The target is Protein ROT1 from the fungal subdivision Ustilaginomycotina.

Target sequence: MLRLASLLLAAASLLASVSAQTQYGIGMPNNVTSLAGTWSTGAGHVLTGLNFYDPVNNSFIYPKTAGQSYSFTDDGYWEQALYLYNTNPAKPNCVSAQLIWQHGTYLLNSNNTLTLNIFKGDGRQQISDRCAENSNYIQSYDQVENMNGFVIHLDTHYNSPAYSLQLYEFDGSLKPLMFQRFNPPQMLPTQPLHEEIIGELNSS

The starting design is a 70-residue minibinder: GRYIRPRFSSEEARNIFLDLADKYGFTKDDYKTFQERTKEGKIDYVIVFLPDIDRERFRRALREYKEIAQ

Folding the sequences together gives this model.
Amino acid sequence: MLRLASLLLAAASLLASVSAQTQYGIGMPNNVTSLAGTWSTGAGHVLTGLNFYDPVNNSFIYPKTAGQSYSFTDDGYWEQALYLYNTNPAKPNCVSAQLIWQHGTYLLNSNNTLTLNIFKGDGRQQISDRCAENSNYIQSYDQVENMNGFVIHLDTHYNSPAYSLQLYEFDGSLKPLMFQRFNPPQMLPTQPLHEEIIGELNSS
Amino acid sequence: GRYIRPRFSSEEARNIFLDLADKYGFTKDDYKTFQERTKEGKIDYVIVFLPDIDRERFRRALREYKEIAQ
């Protein structure tokens, strides 16, 4: 009975995954088959580029509102800018924020999935928490992303035509809808930014 | 890489490298310093050198630092 229930759950999960994959993008009729450009959610307050992350000062510039942005080049480079709020229902005055920047190369696979590889050591996140003693610190961020597909439509955004980008996460769930802001994309350099050198005094 | 980022586990180690950078003719116009938190909660002391620095002088400073660190 337990094995039969497990087989049914696995079969349902597999069917959902296959259905999501077969619904994405392949053969989709549109004049835009390229991801190229800078895409962002909402009013476009989160945008990739130097106005989000400053690699010289190792600092983030807080956008006006939360959101996300992705940039892609035609020749296989990508960049991500993400600004999220987290609230604590048990302590409603305790708001935390997370800023994420990373970049790398991407591959559009023949089944319309995307592999977003990173330049290891270049990505950064900043975490701030209004209630935490140690807040507003910066760390490395290294997270490969896999998208189970994408769809580009010509849509309306703030009463004007704009291309929209729907990314599908690895499990087929929807990322927030984004709109094209720039083409060519606005982003930091597409090559690895940092040459990291570990300087150890072997005192221990 | 365009920005050379030496990373040190102590401020003393970073200061030794900064002294060598000064010896080899680097000035405060050539770099910035800052701290980062590791995933283990420790503090790393970091230098970011601008991309147009003299790479050969940097390599000499780094070589001398590695001899001290041994």
């Amino acid at each position: 009975m337990l094995r039969l229930a497990s087989l049914l759950l696995a079969a349902a999960s597999l069917l959902a995954s296959v259905s999501a994959q077969t619904q994405y993008g392949i053969g989709m009729p549109n004049n835009v088959t390229s991801l190229a450009g800078t895409w962002s959610t909402g009013a476009g307050h989160v945008l990739t580029g130097l106005n989000f992350y400053d690699p010289v000062n190792n600092s983030f510039i807080y956008p006006k509102t939360a959101g996300q942005s992705y940039s892609f080049t035609d020749d296989g480079y990508w960049e991500q800018a993400l600004y999220l709020y987290n609230t604590n229902p048990a302590k409603p005055n305790c708001v935390s924020a997370q800023l994420i920047w990373q970049h790398g190369t991407y591959l559009l696979n023949s089944n319309n999935t995307l592999t977003l590889n990173i330049f290891k050591g270049d990505g950064r996140q900043q975490i701030s928490d209004r209630c935490a003693e140690n807040s507003n610190y910066i760390q490395s961020y290294d997270q490969v992303e896999n998208m189970n597909g994408f769809v580009i439509h010509l849509d309306t955004h703030y009463n004007s035509p704009a291309y929209s980008l729907q990314l599908y996460e690895f499990d087929g769930s929807l990322k927030p809808l984004m709109f094209q802001r720039f083409n060519p994309p606005q982003m930091l350099p597409t090559q690895p930014l940092h040459e990291e050198i570990i300087g150890e005094l072997n005192s221990s | 890489g365009r920005y050379i980022r030496p990373r040190f586990s102590s401020e003393e180690a970073r200061n030794i490298f900064l002294d060598l950078a000064d010896k080899y003719g680097f000035t405060k116009d050539d770099y910035k310093t800052f701290q980062e938190r590791t995933k283990e909660g420790k503090i790393d002391y970091v230098i970011v050198f601008l991309p147009d620095i003299d790479r050969e002088r940097f390599r000499r400073a780094l070589r001398e630092y590695k001899e001290i660190a041994q």

The site on ROT1 centres on the strand from His194 to Gly199 and its flanking loop residues, including Leu193 and Leu201. It also takes in the Pro55 to Asn58 loop, Arg124, and the strand from Tyr137 to Ser140. The binder's first strand pairs with the central target strand, its second strand meets Asn58, Arg124 and Ile138, and its helices cover Ile197 and Leu201.

Every structure and binding outcome here comes from computation, not measurement. Each design is compared with its parent, the best design up to that point.

## Design 1: R5F + R7P + R37K + A69M

In the parent, binder Arg5 and Arg7 make backbone hydrogen bonds to the central strand, and Arg7 forms a salt bridge with target Glu196. Binder Arg37 pairs with target Ile138, while Ala69 rests on target Leu201. In terms of predicted binding, R5F + R7P + R37K + A69M is a large step backward, and no reliable complex emerges. Proline lacks the amide hydrogen used in strand pairing, making R7P a plausible cause, although its effect is not isolated.

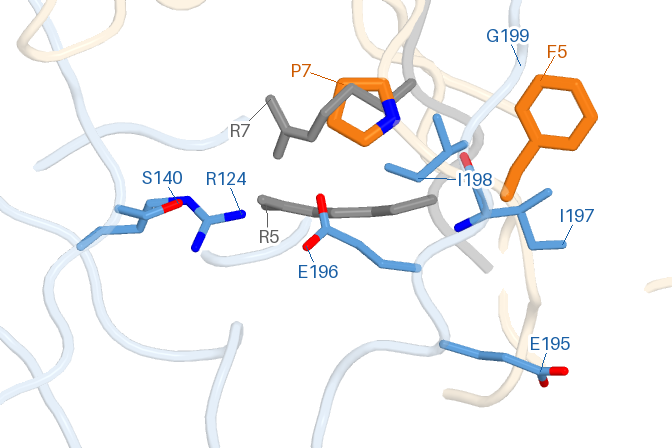
R5F and R7P overlaid on the parent's pose near target Arg124 and Glu195 to Gly199, with old side chains gray, new ones orange and target residues blue. Throughout, dashed lines are the polar contacts of just the one model drawn; the text goes by what most predictions agree on, which may be fewer bonds.

## Design 2: R2W

Binder Arg2 only grazes target Gln191 to His194. Put simply, R2W is predicted to make the binder stick less tightly. The variant cannot be placed with confidence, and the faint original contacts do not explain the loss.

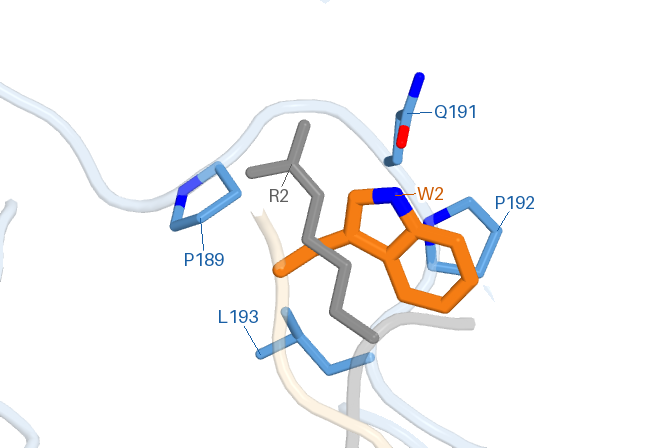
R2W beside target Pro189, Gln191, Pro192 and Leu193.

## Design 3: F34N

Phe34, on the binder's second strand, lies against target Asn58. F34N is expected to raise affinity. Asn34 keeps the contact and adds a hydrogen bond to Asn58, suggesting that a small amide suits this polar neighbour better than an aromatic ring. Elsewhere, binder Ser9 gains a hydrogen bond to target Glu200, and binder Glu36 meets target Ile138. This design becomes the parent.

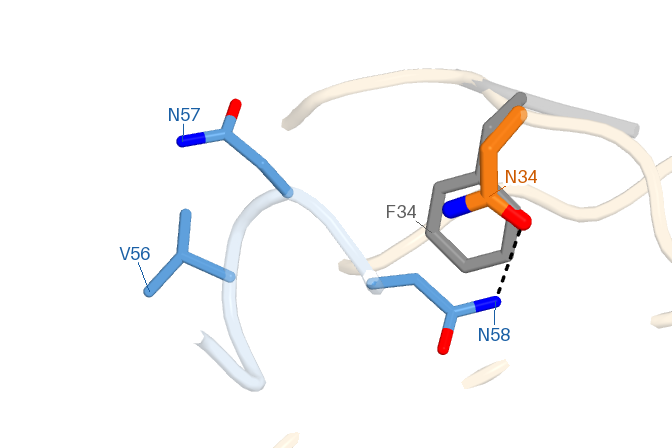
F34N beside target Val56, Asn57 and Asn58.

## Design 4: D29K

Asp29 sits in a binder loop with no persistent target contact. The D29K variant is predicted to associate about as readily as the parent. Lys29 also stays clear of the target, which probably explains why reversing the charge matters little. The substitution is not kept.

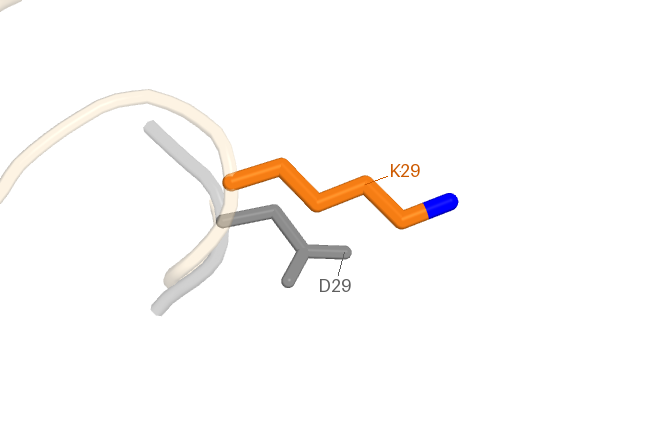
D29K, with no target residue near enough to be drawn.

## Design 5: Y3K

Binder Tyr3 nestles among target Pro55, Val56, Leu193 and His194, while its backbone pairs with Leu193 and Glu195. For modelled binding, Y3K is a major setback, leaving no dependable bound arrangement. A flexible, charged lysine probably cannot replace a ring that bridges this largely nonpolar patch.

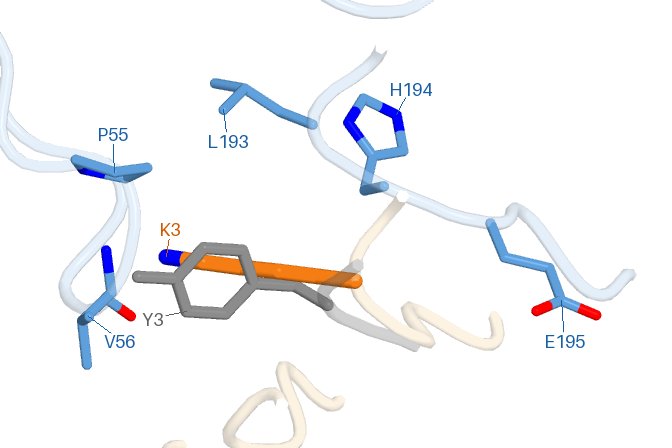
Y3K overlaid on the parent's pose among target Pro55, Val56 and Leu193 to Glu195.

## Design 6: R2N + R7N + E36Y + Y65T

In the current parent, binder Arg2 lies along target Pro192 to Glu195. Binder Arg7 and Glu36 form salt bridges with target Glu196 and Arg124, respectively, and binder Tyr65 hydrogen-bonds to the backbone of target Gly199. Together, the substitutions are predicted to make the binder hold far less tightly, and its position becomes uncertain. Removing both salt bridges may contribute, but no single change can be blamed.

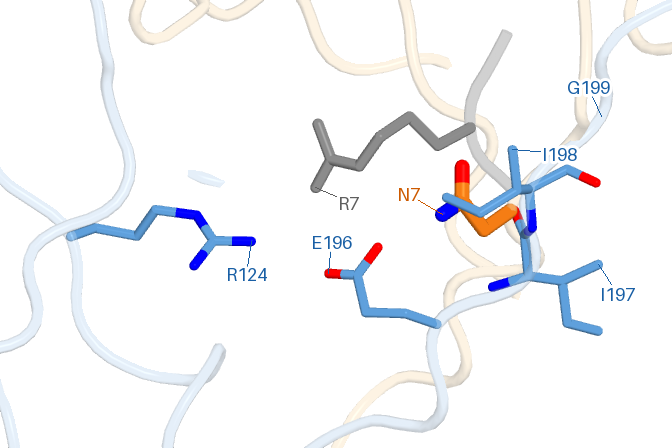
R7N overlaid on the parent's pose near target Arg124 and Glu196 to Gly199.

## Design 7: R5G

Binder Arg5 lies across target His194 and Glu196 and hydrogen-bonds to the backbone of Pro55. R5G is expected to lower affinity sharply. No trustworthy complex is obtained. Glycine removes the side-chain contacts and probably loosens the strand that must pair with the target.

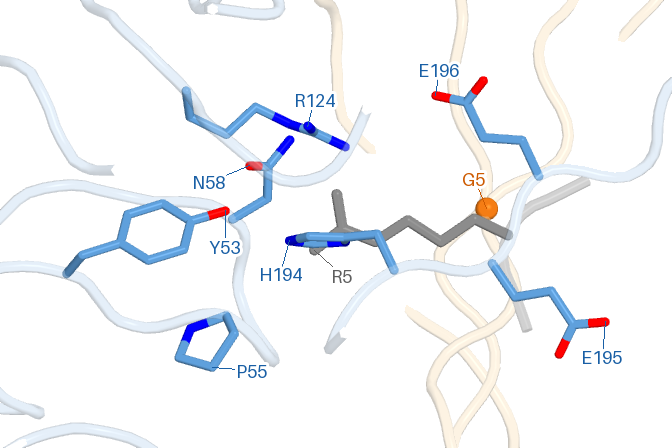
R5G near target Pro55, Arg124, His194 and Glu196.

## Design 8: N34W

Binder Asn34 touches and hydrogen-bonds to target Asn58. The N34W variant is predicted to associate far less readily than the parent, and has no well-defined placement. The bulky indole may crowd the target loop while sacrificing the amide's hydrogen bond, consistent with asparagine's earlier advantage over phenylalanine.

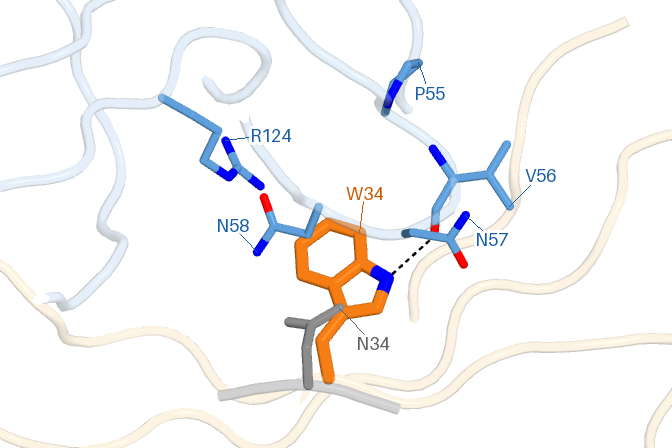
N34W beside target Pro55 to Asn58 and Arg124.

## Design 9: R5H

Besides reaching target Pro55, His194 and Glu196, binder Arg5 sits near the like charge of target Arg124. In terms of computed binding, R5H is a step backward. His5 preserves the strand pairing and packing and hydrogen-bonds to His194, but loses the bond to Pro55. Binder Asn34 gains a bond to the backbone of target Asn57. Arginine's reach seems to be worth more than relief from charge repulsion.

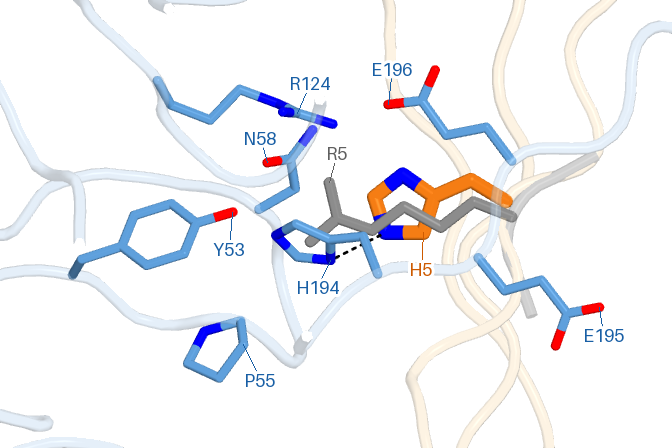
R5H among target Pro55, Asn58, Arg124 and His194 to Glu196.

## Design 10: L62W

Leu62, on the binder's second helix, contacts target Ile197. Put simply, L62W makes the modelled binder stick more tightly. Trp62 spans target Ile197, Ile198 and Gly199, and binder Val48 gains contact with target Val56. The broad ring probably helps by covering more of the strand, including backbone left accessible by glycine. L62W is carried forward alongside F34N.

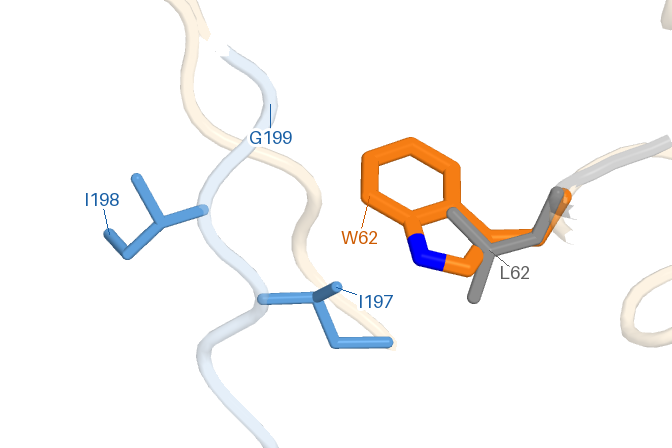
L62W beside target Ile197, Ile198 and Gly199.

## Design 11: R7Y + N34W + I68M + A69L

Binder Arg7 forms its salt bridge with target Glu196, Asn34 bonds to target Asn58, and Ala69 touches target Leu201; binder Ile68 has no lasting contact. The combination is expected to lower affinity greatly, and yields no credible bound structure. N34W was already damaging alone and may suffice to explain this, leaving the other substitutions unresolved.

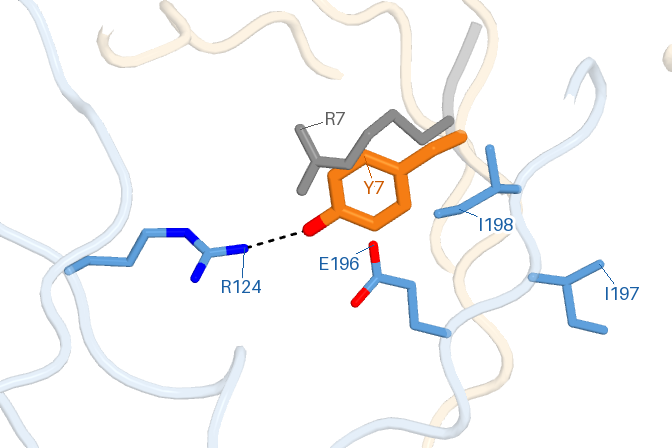
R7Y near target Arg124, Glu196, Ile197 and Ile198.

## Design 12: P6A + A13G + Q35E + Y65F

Binder Pro6 and Gln35 merely brush target Ile197 and Asn58, respectively. Binder Ala13 contacts target Leu201, and Tyr65 rests on target Gly199, bonding to its backbone. The variant is predicted to associate more readily than the parent.

Ala6 now sits against Ile197, while Phe65 gives up the hydrogen bond but covers both Gly199 and Leu201. Gly13 only skims Leu201, as Glu35 does target Ile138. Binder Arg5 gains a bond to the backbone of target Gly121, binder Glu12 reaches Leu201, and the Val48 contact disappears. Better nonpolar packing and a strand freed of proline are plausible explanations, though the contributions cannot be separated. All four substitutions enter the parent.

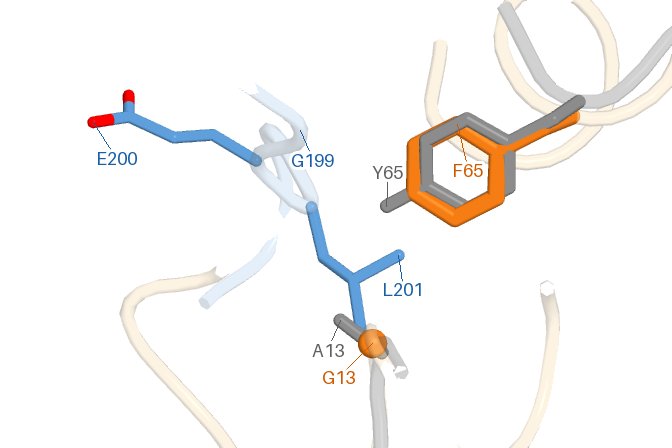
Y65F and A13G near target Gly199, Glu200 and Leu201.

## Design 13: I16W

Ile16, on the binder's first helix, leans on target Leu201. For predicted binding, I16W is a loss relative to the parent. Trp16 touches the same residue and no others, so the contacts leave the decline unexplained; the larger ring may simply fit less well.

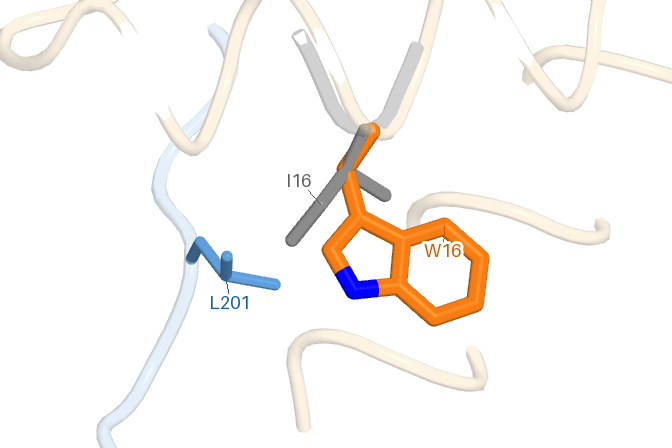
I16W beside target Leu201.

## Design 14: L50W

Leu50, in a binder loop, meets target Val56. L50W is predicted to loosen the binder's hold. Trp50 still contacts only Val56, which gives no clear cause, though its extra bulk may be awkward here.

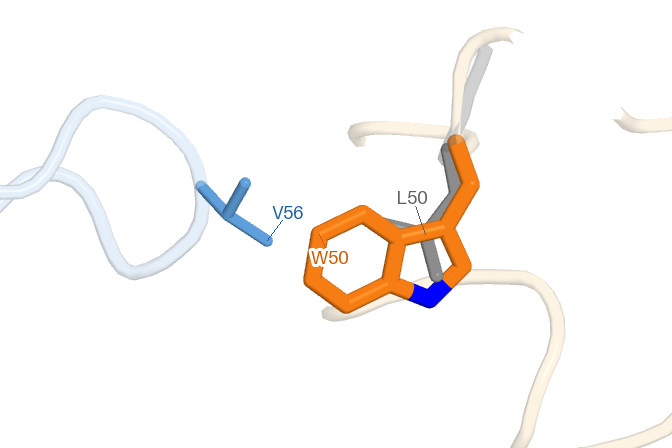
L50W beside target Val56.

## Design 15: K39L

Binder Lys39, in the loop after the second strand, hydrogen-bonds to the backbone of target Ser140. K39L is expected to leave affinity essentially intact. Leu39 instead lies against target Gln139, apparently an even exchange of a polar contact for packing. The parent is retained.

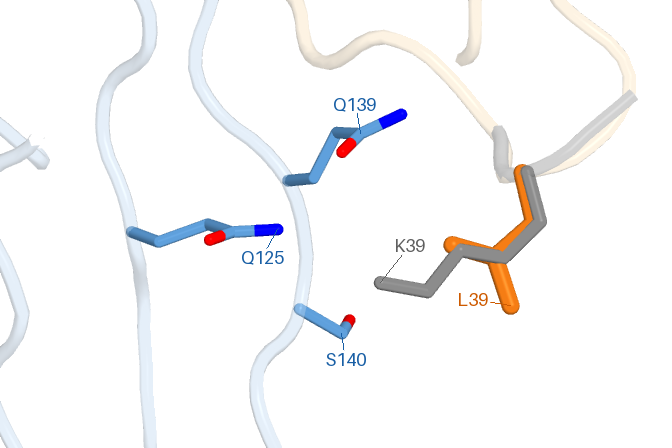
K39L near target Gln125, Gln139 and Ser140.

## The final design and the target's preferences

Design 12 is the best overall, with predicted binding far better than that of the starting design. It carries P6A + A13G + F34N + Q35E + L62W + Y65F, and its interface is modelled with confidence.

Final sequence: GRYIRARFSSEEGRNIFLDLADKYGFTKDDYKTNEERTKEGKIDYVIVFLPDIDRERFRRAWREFKEIAQ

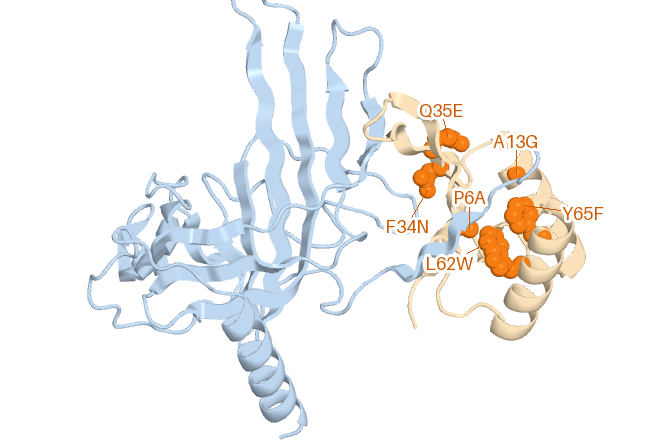
The whole final complex, with the target pale blue, the binder pale orange and side chains that differ from the start shown as orange spheres.

The predictions favor a binder strand paired with target Leu193 to Gly199, bearing an aromatic residue at position 3 for the Pro55, Val56 and Leu193 patch, and a long arginine at position 5. Binder Arg7 and Glu36 complement target Glu196 and Arg124, although neither was changed alone. Opposite target Asn58, a small hydrogen-bonding side chain is preferred at position 34.

Over target Ile197 to Leu201, the predictions favor nonpolar cover from the helices, most clearly tryptophan at binder position 62, accompanied by Phe58 and Phe65. Added bulk is useful only in the right place: tryptophan is disfavored at binder positions 2, 16, 34 and 50, as are lysine at 3 and glycine or histidine at 5. Binder loop positions 29 and 39 tolerate the substitutions tried, with no predicted gain.